# Side-chain swaps in a nanobody against an ADF-H domain-containing protein

The target is an ADF-H domain-containing protein from *Octactis speculum*.

Target sequence: MASGIGVSDEAIALFEEFKLKKTSFGYLVFKIDGAEVVLDYGEDKTMPYADFAAEVAAKHPDDPRYLVIDYEYKTSDGRDADKIIFITWQPEYCSPRKKMPYSSTKLSLTSALVGIAKNLNATEISELDEAILLAECNKI

Starting nanobody (both chains are numbered sequentially): EVQLVESGGGLVQAGGSLGLSCSASGLPFSDLSMGWYRQAPGKQREFVARISIFGITNYADTVKGRFTISRDNAKNTVYLQMNSLKPEDTAVYYCSSTDTRGRKYWGQGTLVTVSS

Folding the sequences together gives this model.
Amino acid sequence: MASGIGVSDEAIALFEEFKLKKTSFGYLVFKIDGAEVVLDYGEDKTMPYADFAAEVAAKHPDDPRYLVIDYEYKTSDGRDADKIIFITWQPEYCSPRKKMPYSSTKLSLTSALVGIAKNLNATEISELDEAILLAECNKI
Amino acid sequence: EVQLVESGGGLVQAGGSLGLSCSASGLPFSDLSMGWYRQAPGKQREFVARISIFGITNYADTVKGRFTISRDNAKNTVYLQMNSLKPEDTAVYYCSSTDTRGRKYWGQGTLVTVSS
């Protein structure tokens, strides 16, 4: 059910700019701060995905986050493409008290962030492996 | 409004070393992702190095192993140590920053010339 946690207008506005490629970001990291989902930070599009994933696992080993990636890749026939991928990061050792707000708020957030193509969950760094993203983006 | 001032450019012989610095003001430095780009005559500006707000670094393949980016948050300064310089490294080097809204800011650039 709804958690009562909203999404800040500033987070939605930034996501819209990100989606339209009006920022230098290739990654957004959101967190719950009190009664709202807010941007924690963004990372530049020149950061390779593998380094972003490693940073998330190293910096948030016991805290959940929402990850939004403008994932740029080559299709199987060699064309350039991108998709916006949403990942709920809920590290394995994170307490249920920290995880529960993220599980209950996820639908509100993904509904507010219009244009997410893929929605994934990760509890450890192996579930952030780039091969998973590429496989998801190349489905069908 | 972020203001970036580069220093340390100059003429250096191939194989030599040079250190660049960039002072930032106008926003809390710990909130800024910092980077270096370069533009050689007749070429487009290209990425050189970046350091995240967490201190995570990334490099262009052409400089990996030779250049090191670092930051000192107490001094609001980012550094680029350039070793084993080649004539191909000759360019105007630009400091960049990205704020919490993803807006990118640029310094005026500093010329690095690597003579053979």
């Amino acid at each position: 059910m709804a958690s009562g946690i909203g999404v800040s207008d500033e987070a939605i506005a930034l996501f819209e700019e990100f989606k339209l490629k009006k920022t230098s970001f290739g990654y957004l990291v959101f967190k719950i701060d009190g009664a709202e989902v807010v941007l924690d930070y963004g990372e530049d599009k020149t950061m390779p995905y593998a380094d972003f994933a490693a940073e998330v696992a190293a910096k948030h080993p016991d805290d959940p986050r929402y990850l939004v990636i403008d994932y740029e890749y080559k299709t199987s026939d060699g064309r350039d493409a991108d998709k916006i991928i949403f990942i709920t990061w809920q590290p394995e050792y994170c307490s249920p008290r920290k995880k529960m707000p993220y599980s209950s708020t996820k639908l509100s957030l993904t509904s507010a962030l219009v244009g997410i193509a893929k929605n994934l969950n990760a509890t450890e760094i192996s579930e952030l492996d780039e091969a998973i993203l590429l496989a998801e983006c190349n489905k069908i | 409004e972020v203001q970036l001032v580069e220093s340390g450019g100059g003429l250096v012989q191939a194989g030599g070393s040079l250190g660049l610095s960039c002072s930032a003001s106008g926003l809390p430095f710990s909130d800024l992702s910092m980077g270096w780009y370069r533009q050689a005559p007749g070429k487009q500006r290209e990425f050189v190095a970046r350091i995240s707000i967490f201190g995570i670094t990334n490099y262009a393949d052409t400089v990996k192993g030779r250049f090191t980016i670092s930051r000192d948050n107490a001094k609001n300064t980012v550094y680029l140590q350039m070793n084993s310089l080649k004539p191909e490294d000759t360019a105007v080097y630009y400091c960049s920053s990205t704020d919490t809204r993803g807006r990118k800011y640029w310094g005026q650039g500093t010329l690095v010339t690597v003579s053979s």

All structures and binding effects described here are inferred by computation, not observed in experiments.

## F54Y

With F54Y, the predicted affinity of the binder for the target falls. In the parent (the best design so far), F54 of CDR2 rests against target Y41, E55 and K59. The mutant cannot be placed reliably, but the added hydroxyl may crowd this patch or be costly to bury. F54 stays.

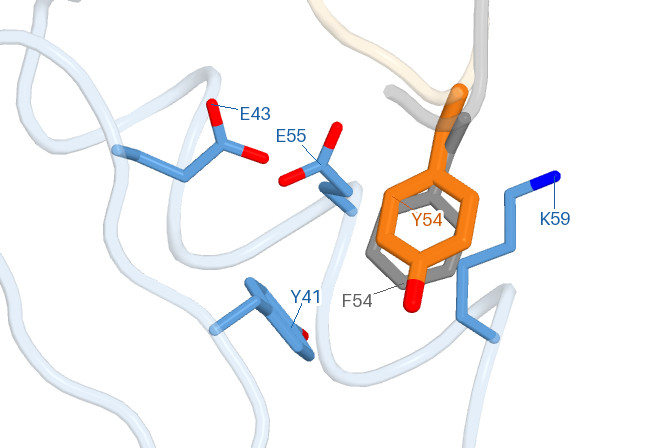
F54Y, with the old side chain in gray, the new one in orange and target Y41, E43, E55 and K59 in blue. The close-ups each come from a single predicted structure, whose polar contacts are dashed; the text counts only contacts that most of the models share.

## G102N

For the G102N mutant, predicted binding deteriorates sharply. G102 in CDR3 hydrogen-bonds through its backbone to target S24, including a backbone-to-backbone link. Such a close approach probably leaves little room for a side chain, and glycine is retained.

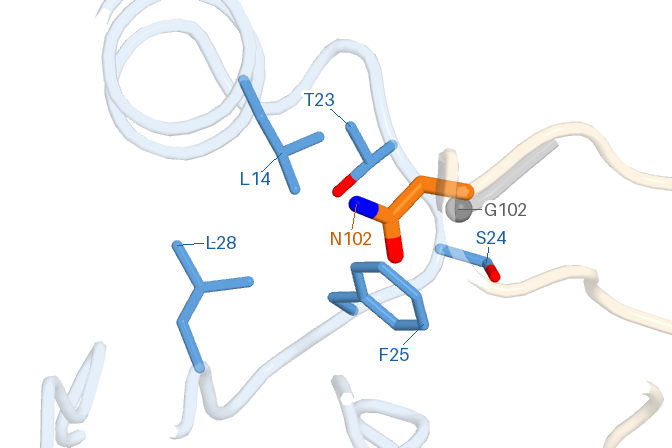
G102N laid onto the parent's pose, near target T23, S24 and F25.

## F54G

Turning to F54G, this swap is predicted to hurt binding. Glycine removes the ring that meets target Y41, E55 and K59, and may also loosen CDR2. Together with F54Y, this suggests that the site prefers a plain nonpolar ring, which the parent keeps.

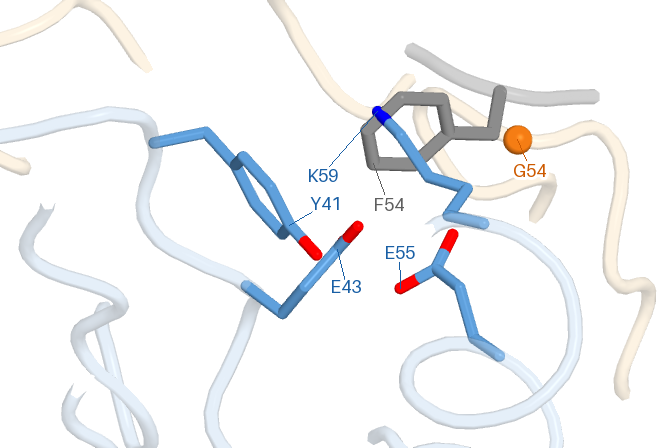
F54G beside target Y41, E55 and K59.

## D99I

With D99I in place, the modelled binder falls far short of the parent. D99 in CDR3 only grazes target F25, so its contacts do not explain the loss. Aspartate might support the shape of the loop, and it is kept.

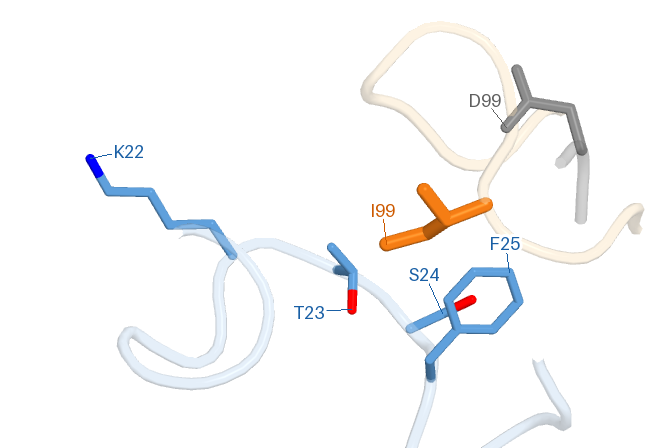
D99I laid onto the parent's pose, near target K22, T23, S24 and F25.

## S52Y

With S52Y, the computed affinity rises. S52 in CDR2 hydrogen-bonds to target E55. Tyrosine instead lies against target D44 and M47, and hydrogen-bonds to the T46 side chain and the backbone of T46 and M47.

Nearby, binder I53 gains contact with target E43, and binder I56 with M47. Binder R50 loses its M47 contact and its bond to the T46 backbone, while binder N58 loses its bond to target D51. The broader packing plausibly outweighs these losses, and the mutant becomes the parent.

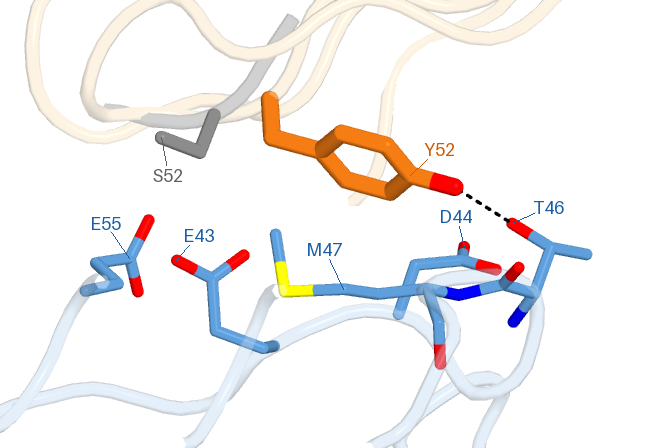
S52Y beside target D44, T46, M47 and E55.

## G102Y

For the G102Y mutant, binding is expected to deteriorate severely. A bulky ring now occupies the spot where the CDR3 backbone bonds to target S24, and probably forces the chains apart. The swap is dropped.

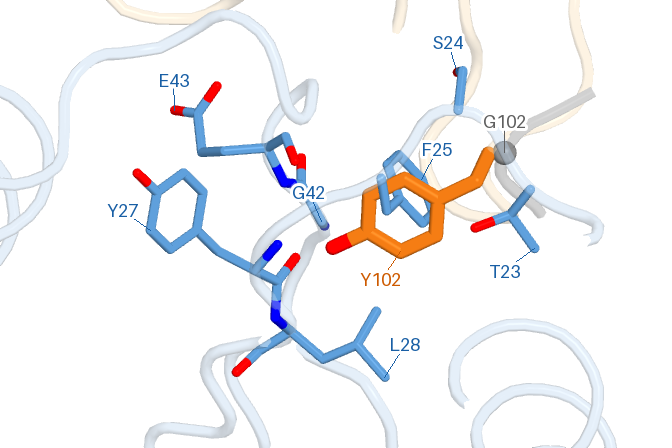
G102Y laid onto the parent's pose, near target S24, F25, Y27 and G42.

## N58V

The next swap, N58V, greatly weakens predicted binding. In this parent, N58 of CDR2 only brushes target T46 and P48, too lightly to account for the result. Valine's branched, nonpolar side chain may fit poorly or forfeit possible hydrogen bonding. Asparagine remains.

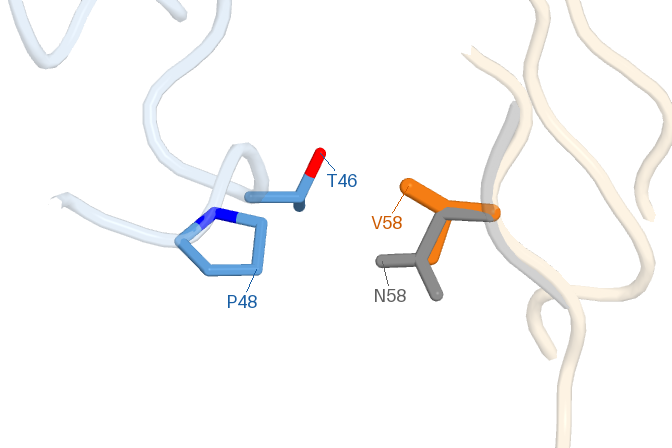
N58V laid onto the parent's pose, near target T46 and P48.

## I53Y

With I53Y in place, the binder is predicted to underperform the parent by a wide margin. I53 in CDR2 sits against target Y41 and E43, whereas the mutant has no dependable bound arrangement. The longer, rigid tyrosine may not fit against this strand, and I53 is kept.

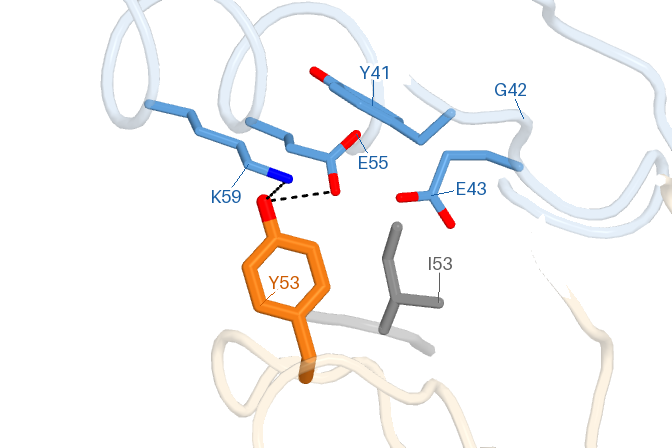
I53Y beside target Y41, G42 and E43.

## G102Q

With G102Q, the modelled affinity falls steeply, and glycine stays. Flexible glutamine fares poorly, as do asparagine and tyrosine. The shared cause is probably that a side chain obstructs the backbone pairing with target S24, or disfavors a loop conformation open to glycine.

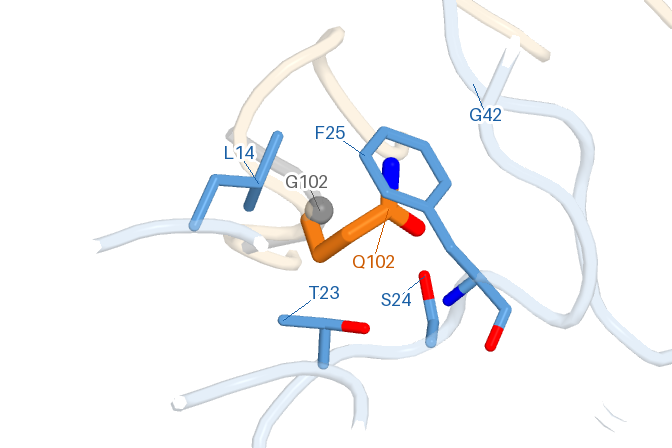
G102Q laid onto the parent's pose, near target T23, S24 and F25.

## Y52F

For the Y52F mutant, predicted binding persists essentially unchanged. Phenylalanine preserves the packing against target D44 and M47 but loses the hydrogen bonds to T46 and M47. The ring therefore seems to supply most of the benefit, perhaps because the hydroxyl's bonds only repay the cost of leaving water. The parent keeps Y52.

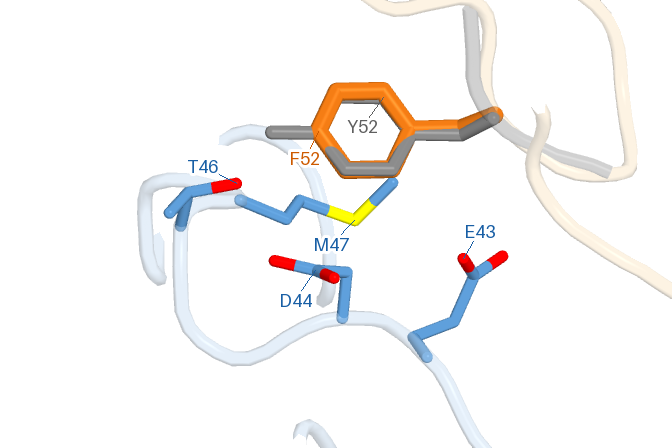
Y52F beside target D44, T46 and M47.

## T100Y

As for T100Y, it is predicted to help binding. T100 in CDR3 lightly skims target L14, F25 and L39, and tyrosine is similarly peripheral, skimming only F25 and L39. Elsewhere, binder Y52 gains packing with target T46 and binder N58 with P48, while binder R50 loses its T46 packing.

The local contacts do not explain the gain, which may reflect a small shift in how the whole binder sits. The swap is carried forward with S52Y.

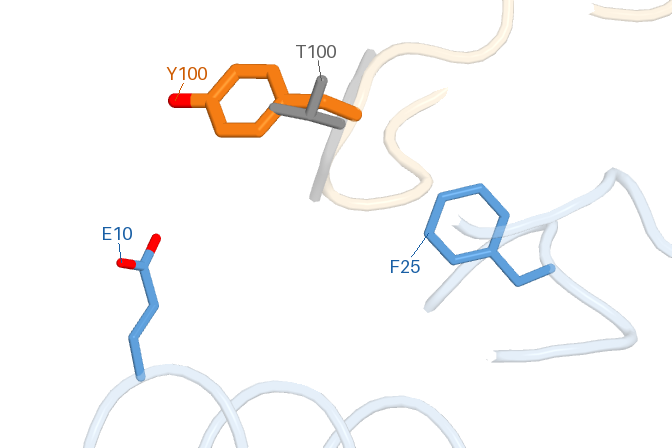
T100Y beside target E10 and F25.

## Y52H

With Y52H in place, the computed binding is far weaker than the parent's. Y52 lies against target D44, T46 and M47 and hydrogen-bonds to T46 and M47. Since phenylalanine manages without those bonds, the likelier problem is that histidine's smaller, more polar ring fills the site poorly. Y52 stays.

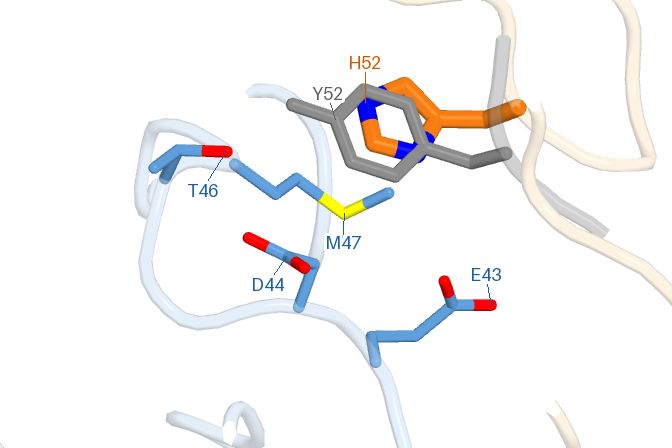
Y52H beside target D44, T46 and M47.

## R50I

With R50I, the predicted affinity rises. In the parent, R50 of CDR2 both touches target D44 and forms a salt bridge with it. Isoleucine keeps the packing, and K104 in CDR3 recovers the salt bridge to D44 that it has in the starting design. Binder Y52 loses its packing with target T46, and binder I56 with D51.

A compact hydrophobic residue may suit the space near Y52 while lysine pairs with the charge. This mutant becomes the parent.

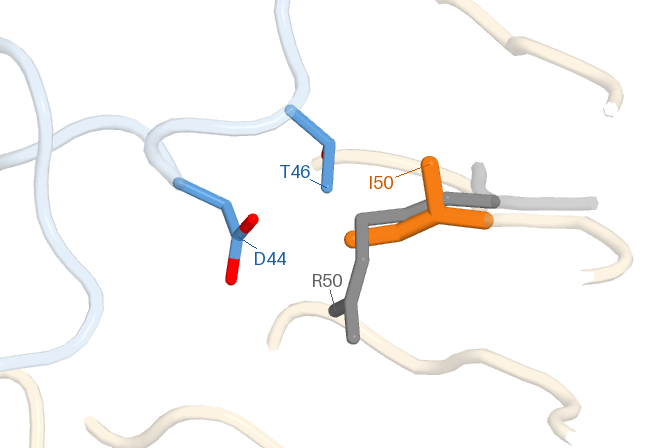
R50I beside target D44 and T46.

## I56T

For the I56T mutant, binding is expected to stay about the same. I56 in CDR2 leans on target M47 and E55, which the smaller threonine scarcely reaches. That packing thus appears to contribute little. With no clear gain, I56 is retained.

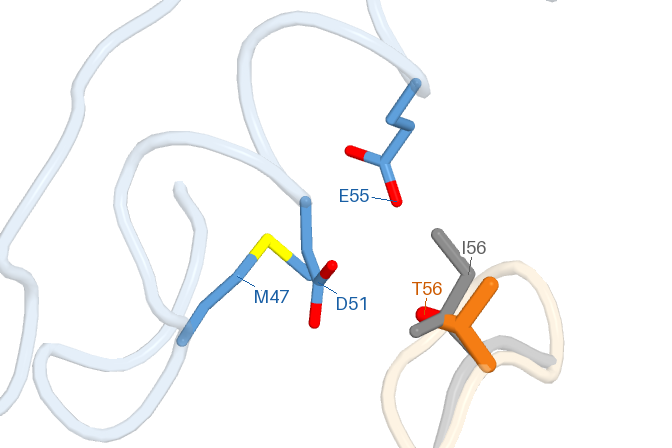
I56T beside target M47, D51 and E55.

## Y52T

Turning to Y52T, the swap strongly impairs modelled binding. Threonine is probably too short to reproduce tyrosine's contacts with target D44, T46 and M47. Serine does allow a bound arrangement in the starting design, so threonine's branching or the changed neighbors may also matter. The parent is unchanged.

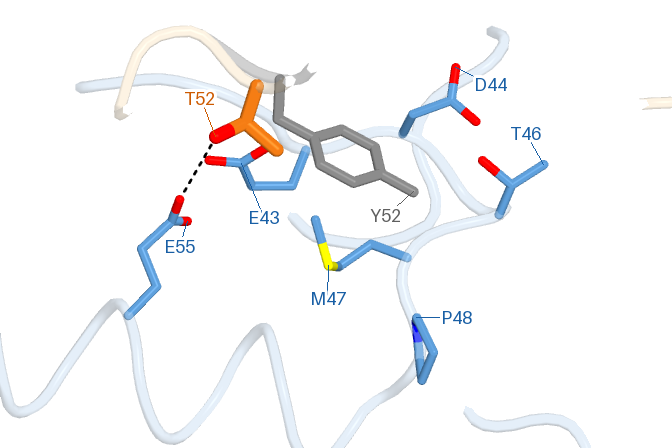
Y52T beside target D44, T46, M47 and E55.

## The final design: R50I/S52Y/T100Y

The best design overall carries R50I/S52Y/T100Y. It is predicted to bind far better than the starting nanobody, and its interface is modelled with confidence.

Final sequence: EVQLVESGGGLVQAGGSLGLSCSASGLPFSDLSMGWYRQAPGKQREFVAIIYIFGITNYADTVKGRFTISRDNAKNTVYLQMNSLKPEDTAVYYCSSTDYRGRKYWGQGTLVTVSS

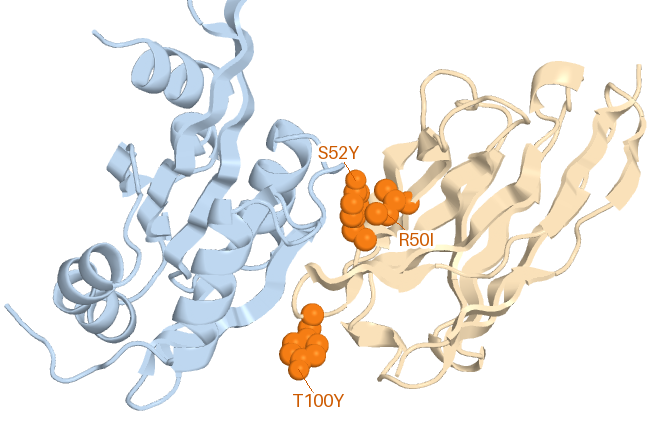
The final complex, with the target in pale blue, the binder in pale orange and the R50I/S52Y/T100Y side chains as orange spheres.

In CDR2, the predictions favor tyrosine or phenylalanine at position 52, against target D44 and M47. They also favor isoleucine at 53 against target Y41 and E43, and phenylalanine at 54 against Y41, E55 and K59. Binder N58, which in the final design hydrogen-bonds to the target T46 backbone and rests on P48, is worth keeping. In this setting, isoleucine is preferred to arginine at 50, while position 56 tolerates threonine. Framework F47 also contacts target T46 but is untested.

In CDR3, the predictions favor glycine at 102 for backbone pairing with target S24, along with aspartate at 99 and tyrosine at 100, whose roles seem indirect. Binder T98 hydrogen-bonds to target S24 and D44, binder R101 meets target E10 and L14, and binder K104 pairs with target D44, although no swap tests these residues.

The changes to avoid, by these predictions, are a side chain at binder position 102, histidine or threonine at 52, tyrosine at 53, tyrosine or glycine at 54, valine at 58 and isoleucine at 99. The results at 58 and 99 show that light contact with the target does not make a position free to change.